The binder covers a surface of β-strands, adjoining loops and a helical segment on a DUF4840 domain-containing protein from Bacteroidota. All structures and binding effects described here are predicted by a model, and experiments might show otherwise.

Target sequence: MKSTSKFILLLLTLLTVSCSSYEDTFSLQKSIFIADSENPGLPIYSEWGYNSFGAYIDRQVFTSDNSNLPTKIIVNHDTLHLLLKGVMNGRFASLKFSFVGYPIADYINLTTLNDKTINLKSDSCKVLLTRENVAEDIKIIEGTFTFKRIQNLYVDKEYTKAIVSGVFNLKMFFNNEPTAISSGRFDLGIGYENFYNF

Starting 88-residue minibinder: MSERSSLADLLDSESLESAVTNLIEEAIEKKKLRVDFDDPEVYLGVDGVLIELSVDDNGNVFVQIGGKDPEEVELPEDVIEELEEYFQ

Co-folded model of the target and the binder:
């Protein structure tokens, strides 16, 4: 009983720690949201590591939340997953891109993807939308995902993070209806805290 | 040695709670378990399969294996003790 409570409390306590000011080399960086007047509801496209993203999914706004760090990159064997965790209609949602063929070992090596465009229709790509504990494997009609710029940030003689910025768009079937993810953009700071390699 | 078929066999032959327990213990032994401080979730990489654990606002634990729906799971106390030791 006490151990069960401690584990649940530990995970809940991590929620409170992630909201606090944290200024060391492990720094937990909040999303910085600067509105894009050309795309209402979305953040600007930027290349500064603001930890922000946005897209229209079925004409609904899906964005990062400036109260937490919205993303991580996970490489599991040769599959790279980009997890975008945010809000849609005031509720948590996540969008996961999975790309086979990218066995990247460390965040400093993400620059090998700089200026790369991936065809999302490929059998080596998957897009998963999870809402309200329901995961939907999206059937992609056509689309592209582009790492427009990836740059390593150098501070005090050491790499501290990679800034990973890009755009995406696709047409898909979702709940048996044709729809789109449009005006996708992201500007992510990826370091030890949010790059996992398994 | 095909750990992939061993994982698939485990998931087919045991309850979700038993399978998740075994996967957590293996991940701890192999040091393939990560905690996301910003989004309090635990990630496990076992046999090339990504497994995510999360806790809702009511303290219920959920597991998502690959692209399947998240499912509620109840973790045994000894597994929780191992996780607590791992996170110190």
């Amino acid at each position: 009983m006490k151990s069960t409570s401690k584990f649940i409390l530990l995970l809940l306590t991590l929620l409170t720690v992630s909201c606090s000011s944290y200024e060391d080399t492990f720094s937990l960086q909040k999303s910085i949201f600067i509105a894009d007047s050309e795309n209402p509801g979305l953040p600007i496209y930027s290349e500064w590591g603001y930890n922000s993203f946005g897209a229209y999914i079925d004409r609904q706004v899906f964005t990062s939340d400036n109260s937490n760090l919205p993303t991580k990159i996970i490489v599991n064997h040769d599959t790279l997953h980009l997890l975008l965790k945010g809000v849609m209609n005031g509720r948590f949602a996540s969008l996961k891109f999975s790309f086979v063929g990218y066995p990247i070992a460390d965040y400093i090596n993400l620059t090998t993807l700089n200026d790369k465009t991936i065809n999302l229709k490929s059998d080596s790509c998957k897009v998963l939308l999870t809402r309200e504990n329901v995961a939907e494997d999206i059937k992609i009609i056509e689309g592209t995902f582009t790492f427009k710029r990836i740059q390593n940030l150098y501070v005090d003689k050491e790499y501290t993070k990679a800034i990973v910025s890009g755009v995406f768009n696709l047409k898909m079937f979702f709940n048996n209806e044709p729809t789109a993810i449009s005006s996708g953009r992201f500007d992510l700071g990826i370091g030890y805290e949010n790059f996992y390699n398994f | 040695m095909s750990e992939r078929s061993s994982l698939a066999d485990l998931l087919d032959s045991e309850s979700l709670e038993s399978a998740v327990t075994n996967l957590i213990e293996e991940a701890i032994e192999k040091k393939k378990l990560r905690v996301d401080f910003d989004d309090p979730e635990v990630y496990l990489g076992v046999d090339g399969v990504l497994i995510e654990l999360s806790v809702d606002d009511n303290g219920n634990v959920f597991v998502q294996i690959g692209g399947k729906d998240p499912e509620e799971v109840e973790l045994p106390e000894d597994v929780i003790e191992e996780l607590e030791e791992y996170f110190q």

Each step mutates the template, meaning the best binder so far, and is compared with it. The first template is the starting design, which the model cannot place reliably on the target.

The first step combines G48Q, in a binder loop, with I80T, in the third helix, and ranks lower. One mutation restricts a flexible backbone and the other makes a hydrophobic site polar. Neither design docks in a dependable way, so contacts offer no explanation.

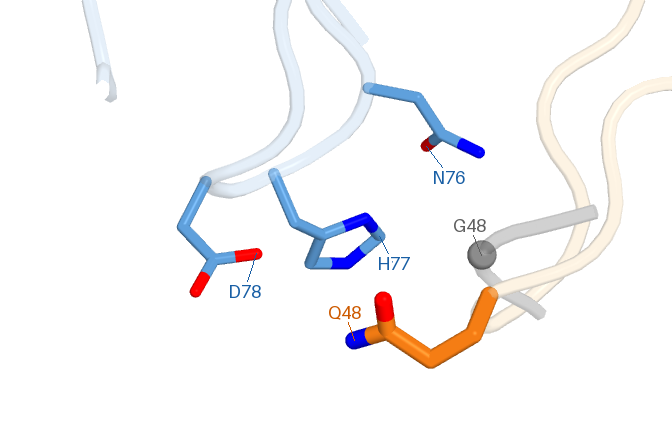
G48Q near target N76, H77 and D78, with the old side chain in gray, the new one in orange and target residues in blue. Each close-up shows one of several predicted models, with close polar atoms joined by dashes; only those that persist from model to model count as bonds in the text.

G59I, in the fourth strand, underperforms in silico. A branched side chain may be hard to accommodate in place of glycine, but the binding position remains uncertain and gives no evidence for this.

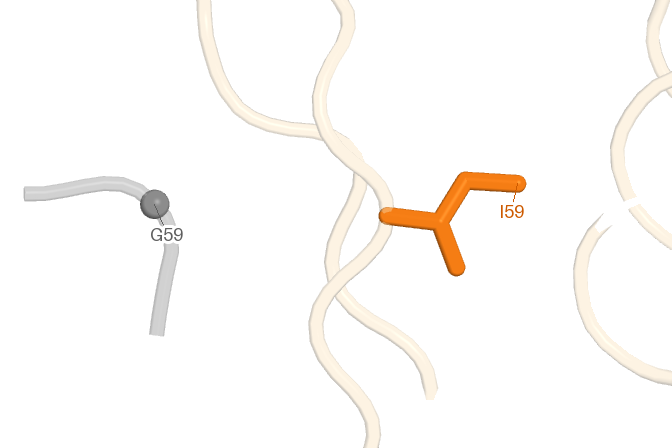
G59I, with the old binder superimposed on the new pose and no target residue near enough to draw.

With Y43T in the second strand and E84V in the third helix, computed binding goes down. The pair removes an aromatic ring and a negative charge. The complex is still poorly defined, and neither mutation can be singled out.

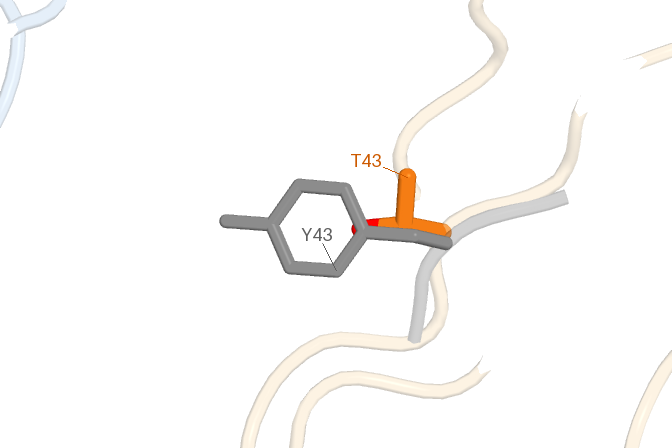
Y43T, with the old binder overlaid on the new pose and no target residue within drawing range.

Y43F with L50K also ranks lower. The second strand keeps its ring but loses the hydroxyl, while the third exchanges a hydrophobic side chain for a positive one. Again there is no trustworthy interface to interpret, and the starting design remains the template.

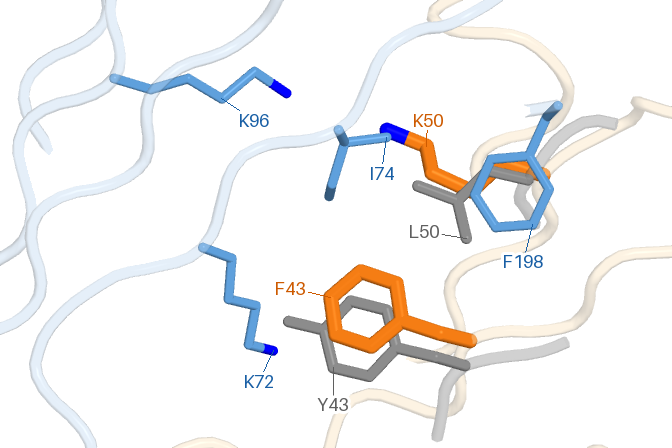
Y43F and L50K, with the old binder overlaid on the new pose, alongside target K72, I74, K96 and F198.

F62W and G67D together increase predicted affinity sharply, and a defined interface appears. Binder W62, in the fourth strand, rests against target N133. Binder D67, in a loop, forms a salt bridge with target K126 and lies against target L128, although it also approaches the like-charged target D137. A larger ring and a complementary charge plausibly help fix the binder in place, but their separate shares are unknown. Both mutations enter the template.

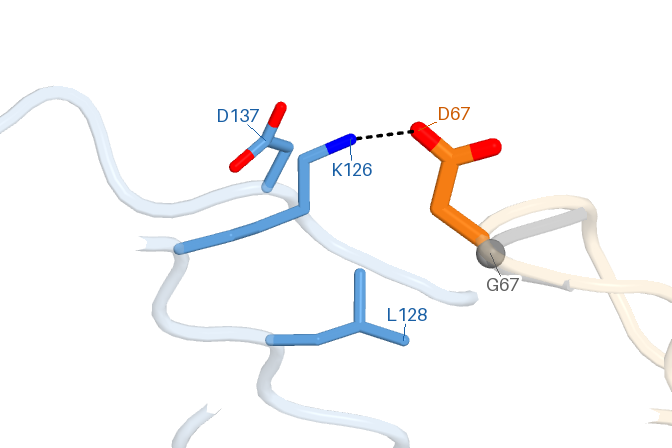
G67D with target K126, L128 and D137.

E52T with L75F sends computed binding steeply down. In the third strand, binder E52 forms salt bridges with target K85 and K96, whereas threonine holds no lasting contact. The loop residue at binder position 75 only grazes the target's N-terminus as either leucine or phenylalanine. Binder Y43 also loses its hydrogen bond to target K85, while binder D67 pairs with target K96 and moves away from target D137. The polar network is rearranged, but the decline cannot be assigned to either mutation, and both are discarded.

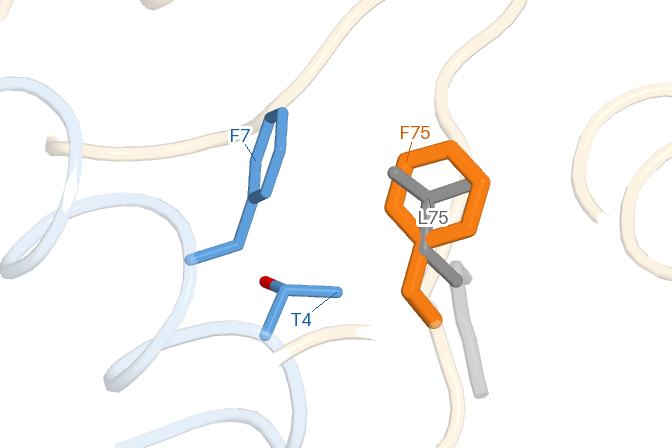
L75F with target T4 and F7.

P40L, in the second strand, outperforms the template in silico and is retained. The proline sits against target L11 and L15, yet the leucine has no consistent target contact. Meanwhile, target K96 switches its salt bridge from binder E52 to binder D67. The benefit is probably indirect, perhaps because leucine restores the backbone NH that proline lacks and so suits a strand better.

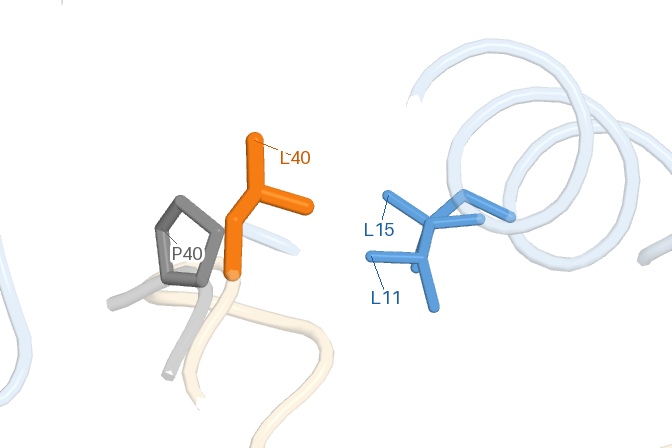
P40L with target L11 and L15.

Predicted affinity decreases greatly with L33E, in the first strand. The leucine only brushes target F198, and the glutamate only brushes target Y196, but the whole pose moves. Binder R34 comes away from target F198, and the salt bridges from binder E52 to target K85 and from binder D67 to target K96 break, with E52 taking over K96. A charge may be poorly tolerated beside these aromatic residues, or the leucine may support the binder's own fold. The template keeps L33.

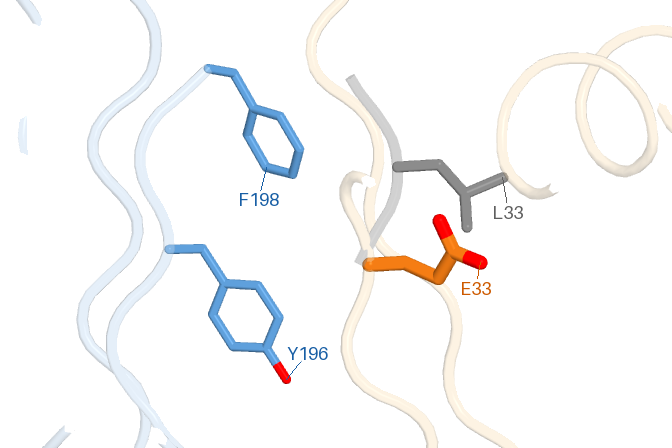
L33E with target Y196 and F198.

D69S, in a binder loop, ranks higher and is carried forward. Serine preserves the aspartate's hydrogen bond to the backbone of target A135 and adds contact with target V134. Elsewhere, binder V55 and V61 settle against target F7, and the backbone of binder L75 hydrogen-bonds to target S3. A small, neutral side chain appears to supply the polar interaction while fitting more closely against the target.

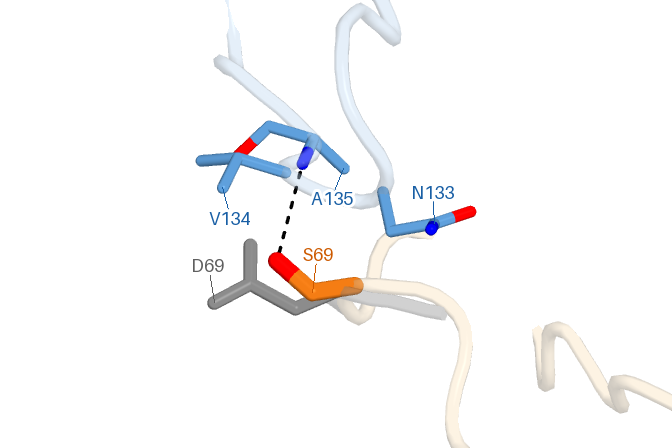
D69S with target N133, V134 and A135.

Computed binding goes down with I80K, in the third helix. The isoleucine nestles among target S3, K6, F7 and L10, while the lysine makes no persistent contact and the binder shifts. Binder K32 leaves target F198, binder R34 trades backbone hydrogen bonds at target Y192 and F195 for one at target N197, and binder E41 gains contact with target K85. A positive charge may be unsuited to a site facing hydrophobic residues and a target lysine. The mutation is dropped.

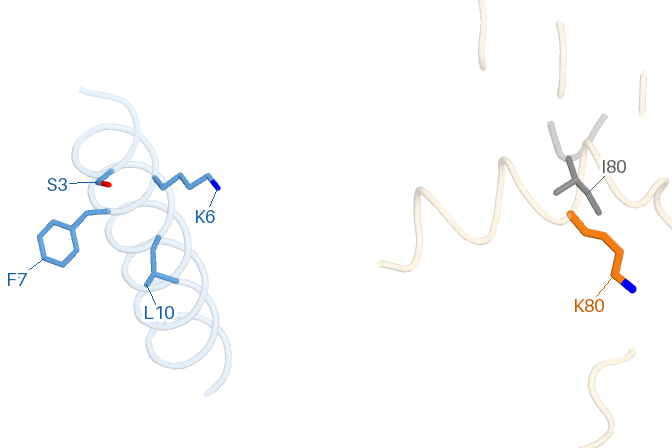
I80K with target S3, K6, F7 and L10.

G45I with Q88H leaves predicted affinity essentially unchanged. In the second strand, isoleucine fits against target N76 and F198, which glycine hardly reaches. Binder position 88 stays clear of the target with either side chain. Binder E52 regains target K96, but binder K32 and R34 change contacts just as in the previous step. Gains and losses may cancel, and the template stays as it is.

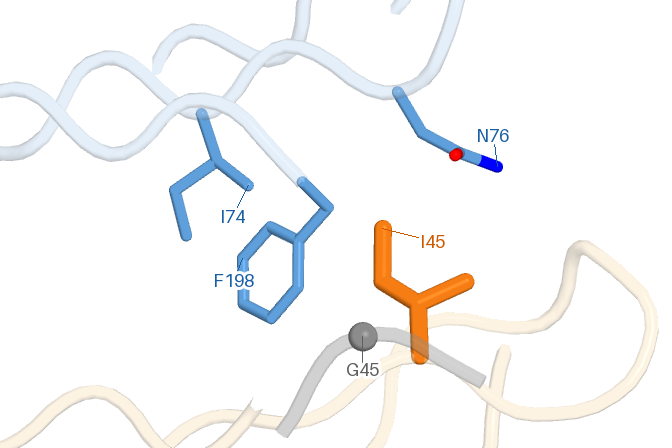
G45I with target I74, N76 and F198.

D38V, in a binder loop, ranks much lower and is not kept. The aspartate lies against target N68, a contact that valine largely gives up. Hydrophobic contacts also vanish between binder F37 and target L15, binder V42 and target F7, and binder L50 and target F198. These scattered losses suggest that aspartate supports a loop shape that the β-branched valine disturbs.

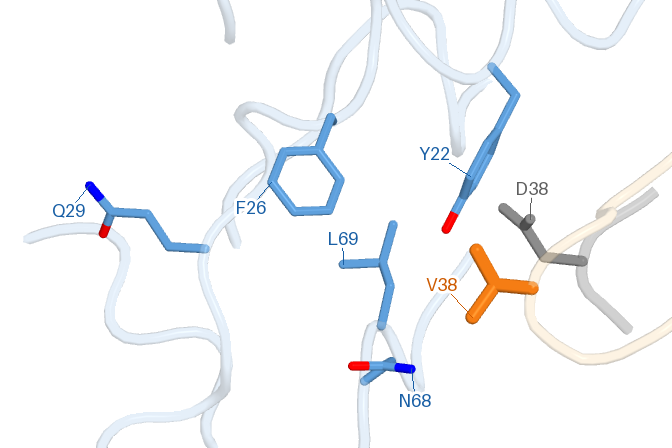
D38V with target Y22, F26, Q29, N68 and L69.

The pair D36Q and F37L underperforms in silico by a wide margin. At binder position 36, in the first strand, the salt bridge to target K72 becomes a neutral hydrogen bond. In the following loop, binder F37 lies against target L14 and L15, whereas the smaller leucine maintains no contact. Binder K32, V42 and Y43 also lose their respective contacts with target F198, F7 and L83, although binder E52 gains a salt bridge to target K96. Lost charge pairing and lost hydrophobic coverage could each contribute, and neither mutation is adopted.

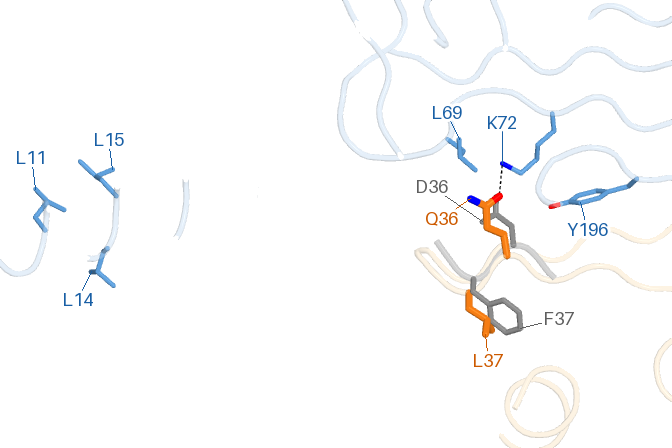
D36Q and F37L with target L11, L14, L15, L69, K72 and Y196.

Predicted affinity increases with V35Y and I80L, and both join the template. In the first strand, valine skims target L11, L14 and Y196, and tyrosine just as lightly meets target L12 and Y196. Leucine at binder position 80 gives up the isoleucine's contacts with target S3, K6, F7 and L10. The contacts therefore do not account for the gain, and neither mutation is isolated. Since I80K loses the same contacts, its decline may owe more to the charge or the shifted pose.

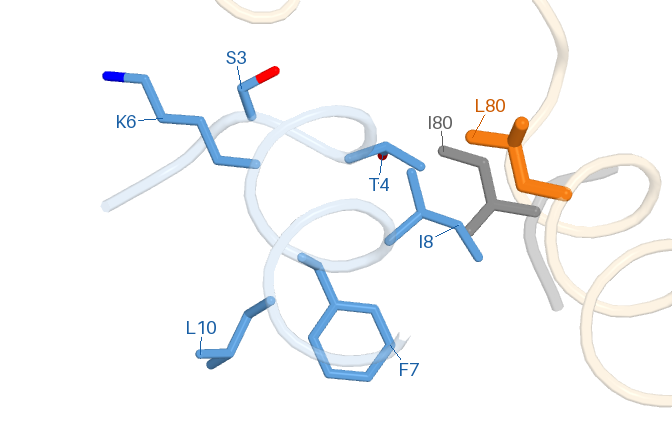
I80L with target S3, T4, K6, F7, I8 and L10.

E52I, in the third strand, ranks about level with the template, which keeps its glutamate. The salt bridge to target K85 gives way to a marginal contact with target L83. Binder Y43 loses its hydrogen bond to target K85, and binder E41 its salt bridge to target K72, but binder D39 now pairs with K85. Another acid can apparently cover this lysine, so lost charge at binder position 52 may not alone explain the steep decline with E52T and L75F.

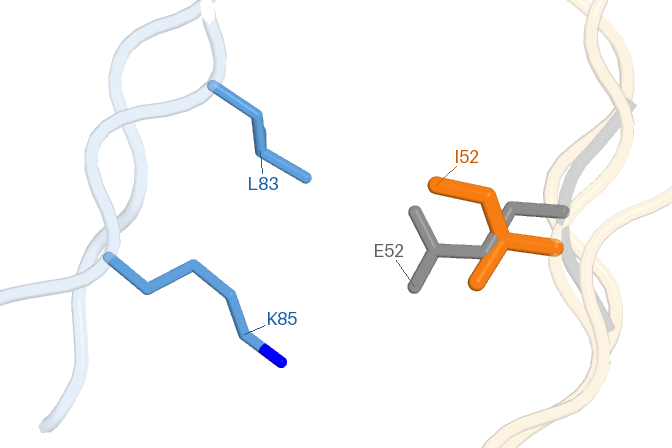
E52I with target L83 and K85.

The best design carries V35Y, P40L, F62W, G67D, D69S and I80L. It ranks far higher than the start and has a confidently modelled interface.

Best design: MSERSSLADLLDSESLESAVTNLIEEAIEKKKLRYDFDDLEVYLGVDGVLIELSVDDNGNVWVQIGDKSPEEVELPEDVLEELEEYFQ

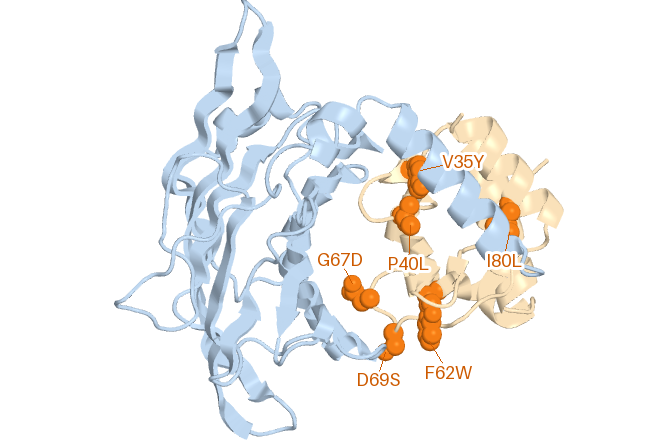
The whole final complex, with the target in pale blue, the binder in pale orange and side chains that differ from the start as orange spheres.

The predictions favor acidic side chains facing this target's lysines. Binder D36, D39, E41 and E52 serve target K72 and K85, with E52 apparently replaceable, while binder D67 bridges target K96 and K126. The patch formed by target I74, L83, Y196 and F198 takes aromatic or aliphatic partners, chiefly binder Y43 and L50. Binder K32 and R34 flank it, and the arginine also hydrogen-bonds to the target backbone. Binder F37 covers target L15. Along target N133 to A135, the preferred design presents a large ring at binder position 62 and a small, neutral hydrogen-bonding residue at 69.

Away from steady contact, the model prefers leucine to proline at binder position 40. It disfavors glutamate at binder position 33, lysine at 80, valine in place of the loop aspartate at 38, and removing the charge at 36 together with the ring at 37.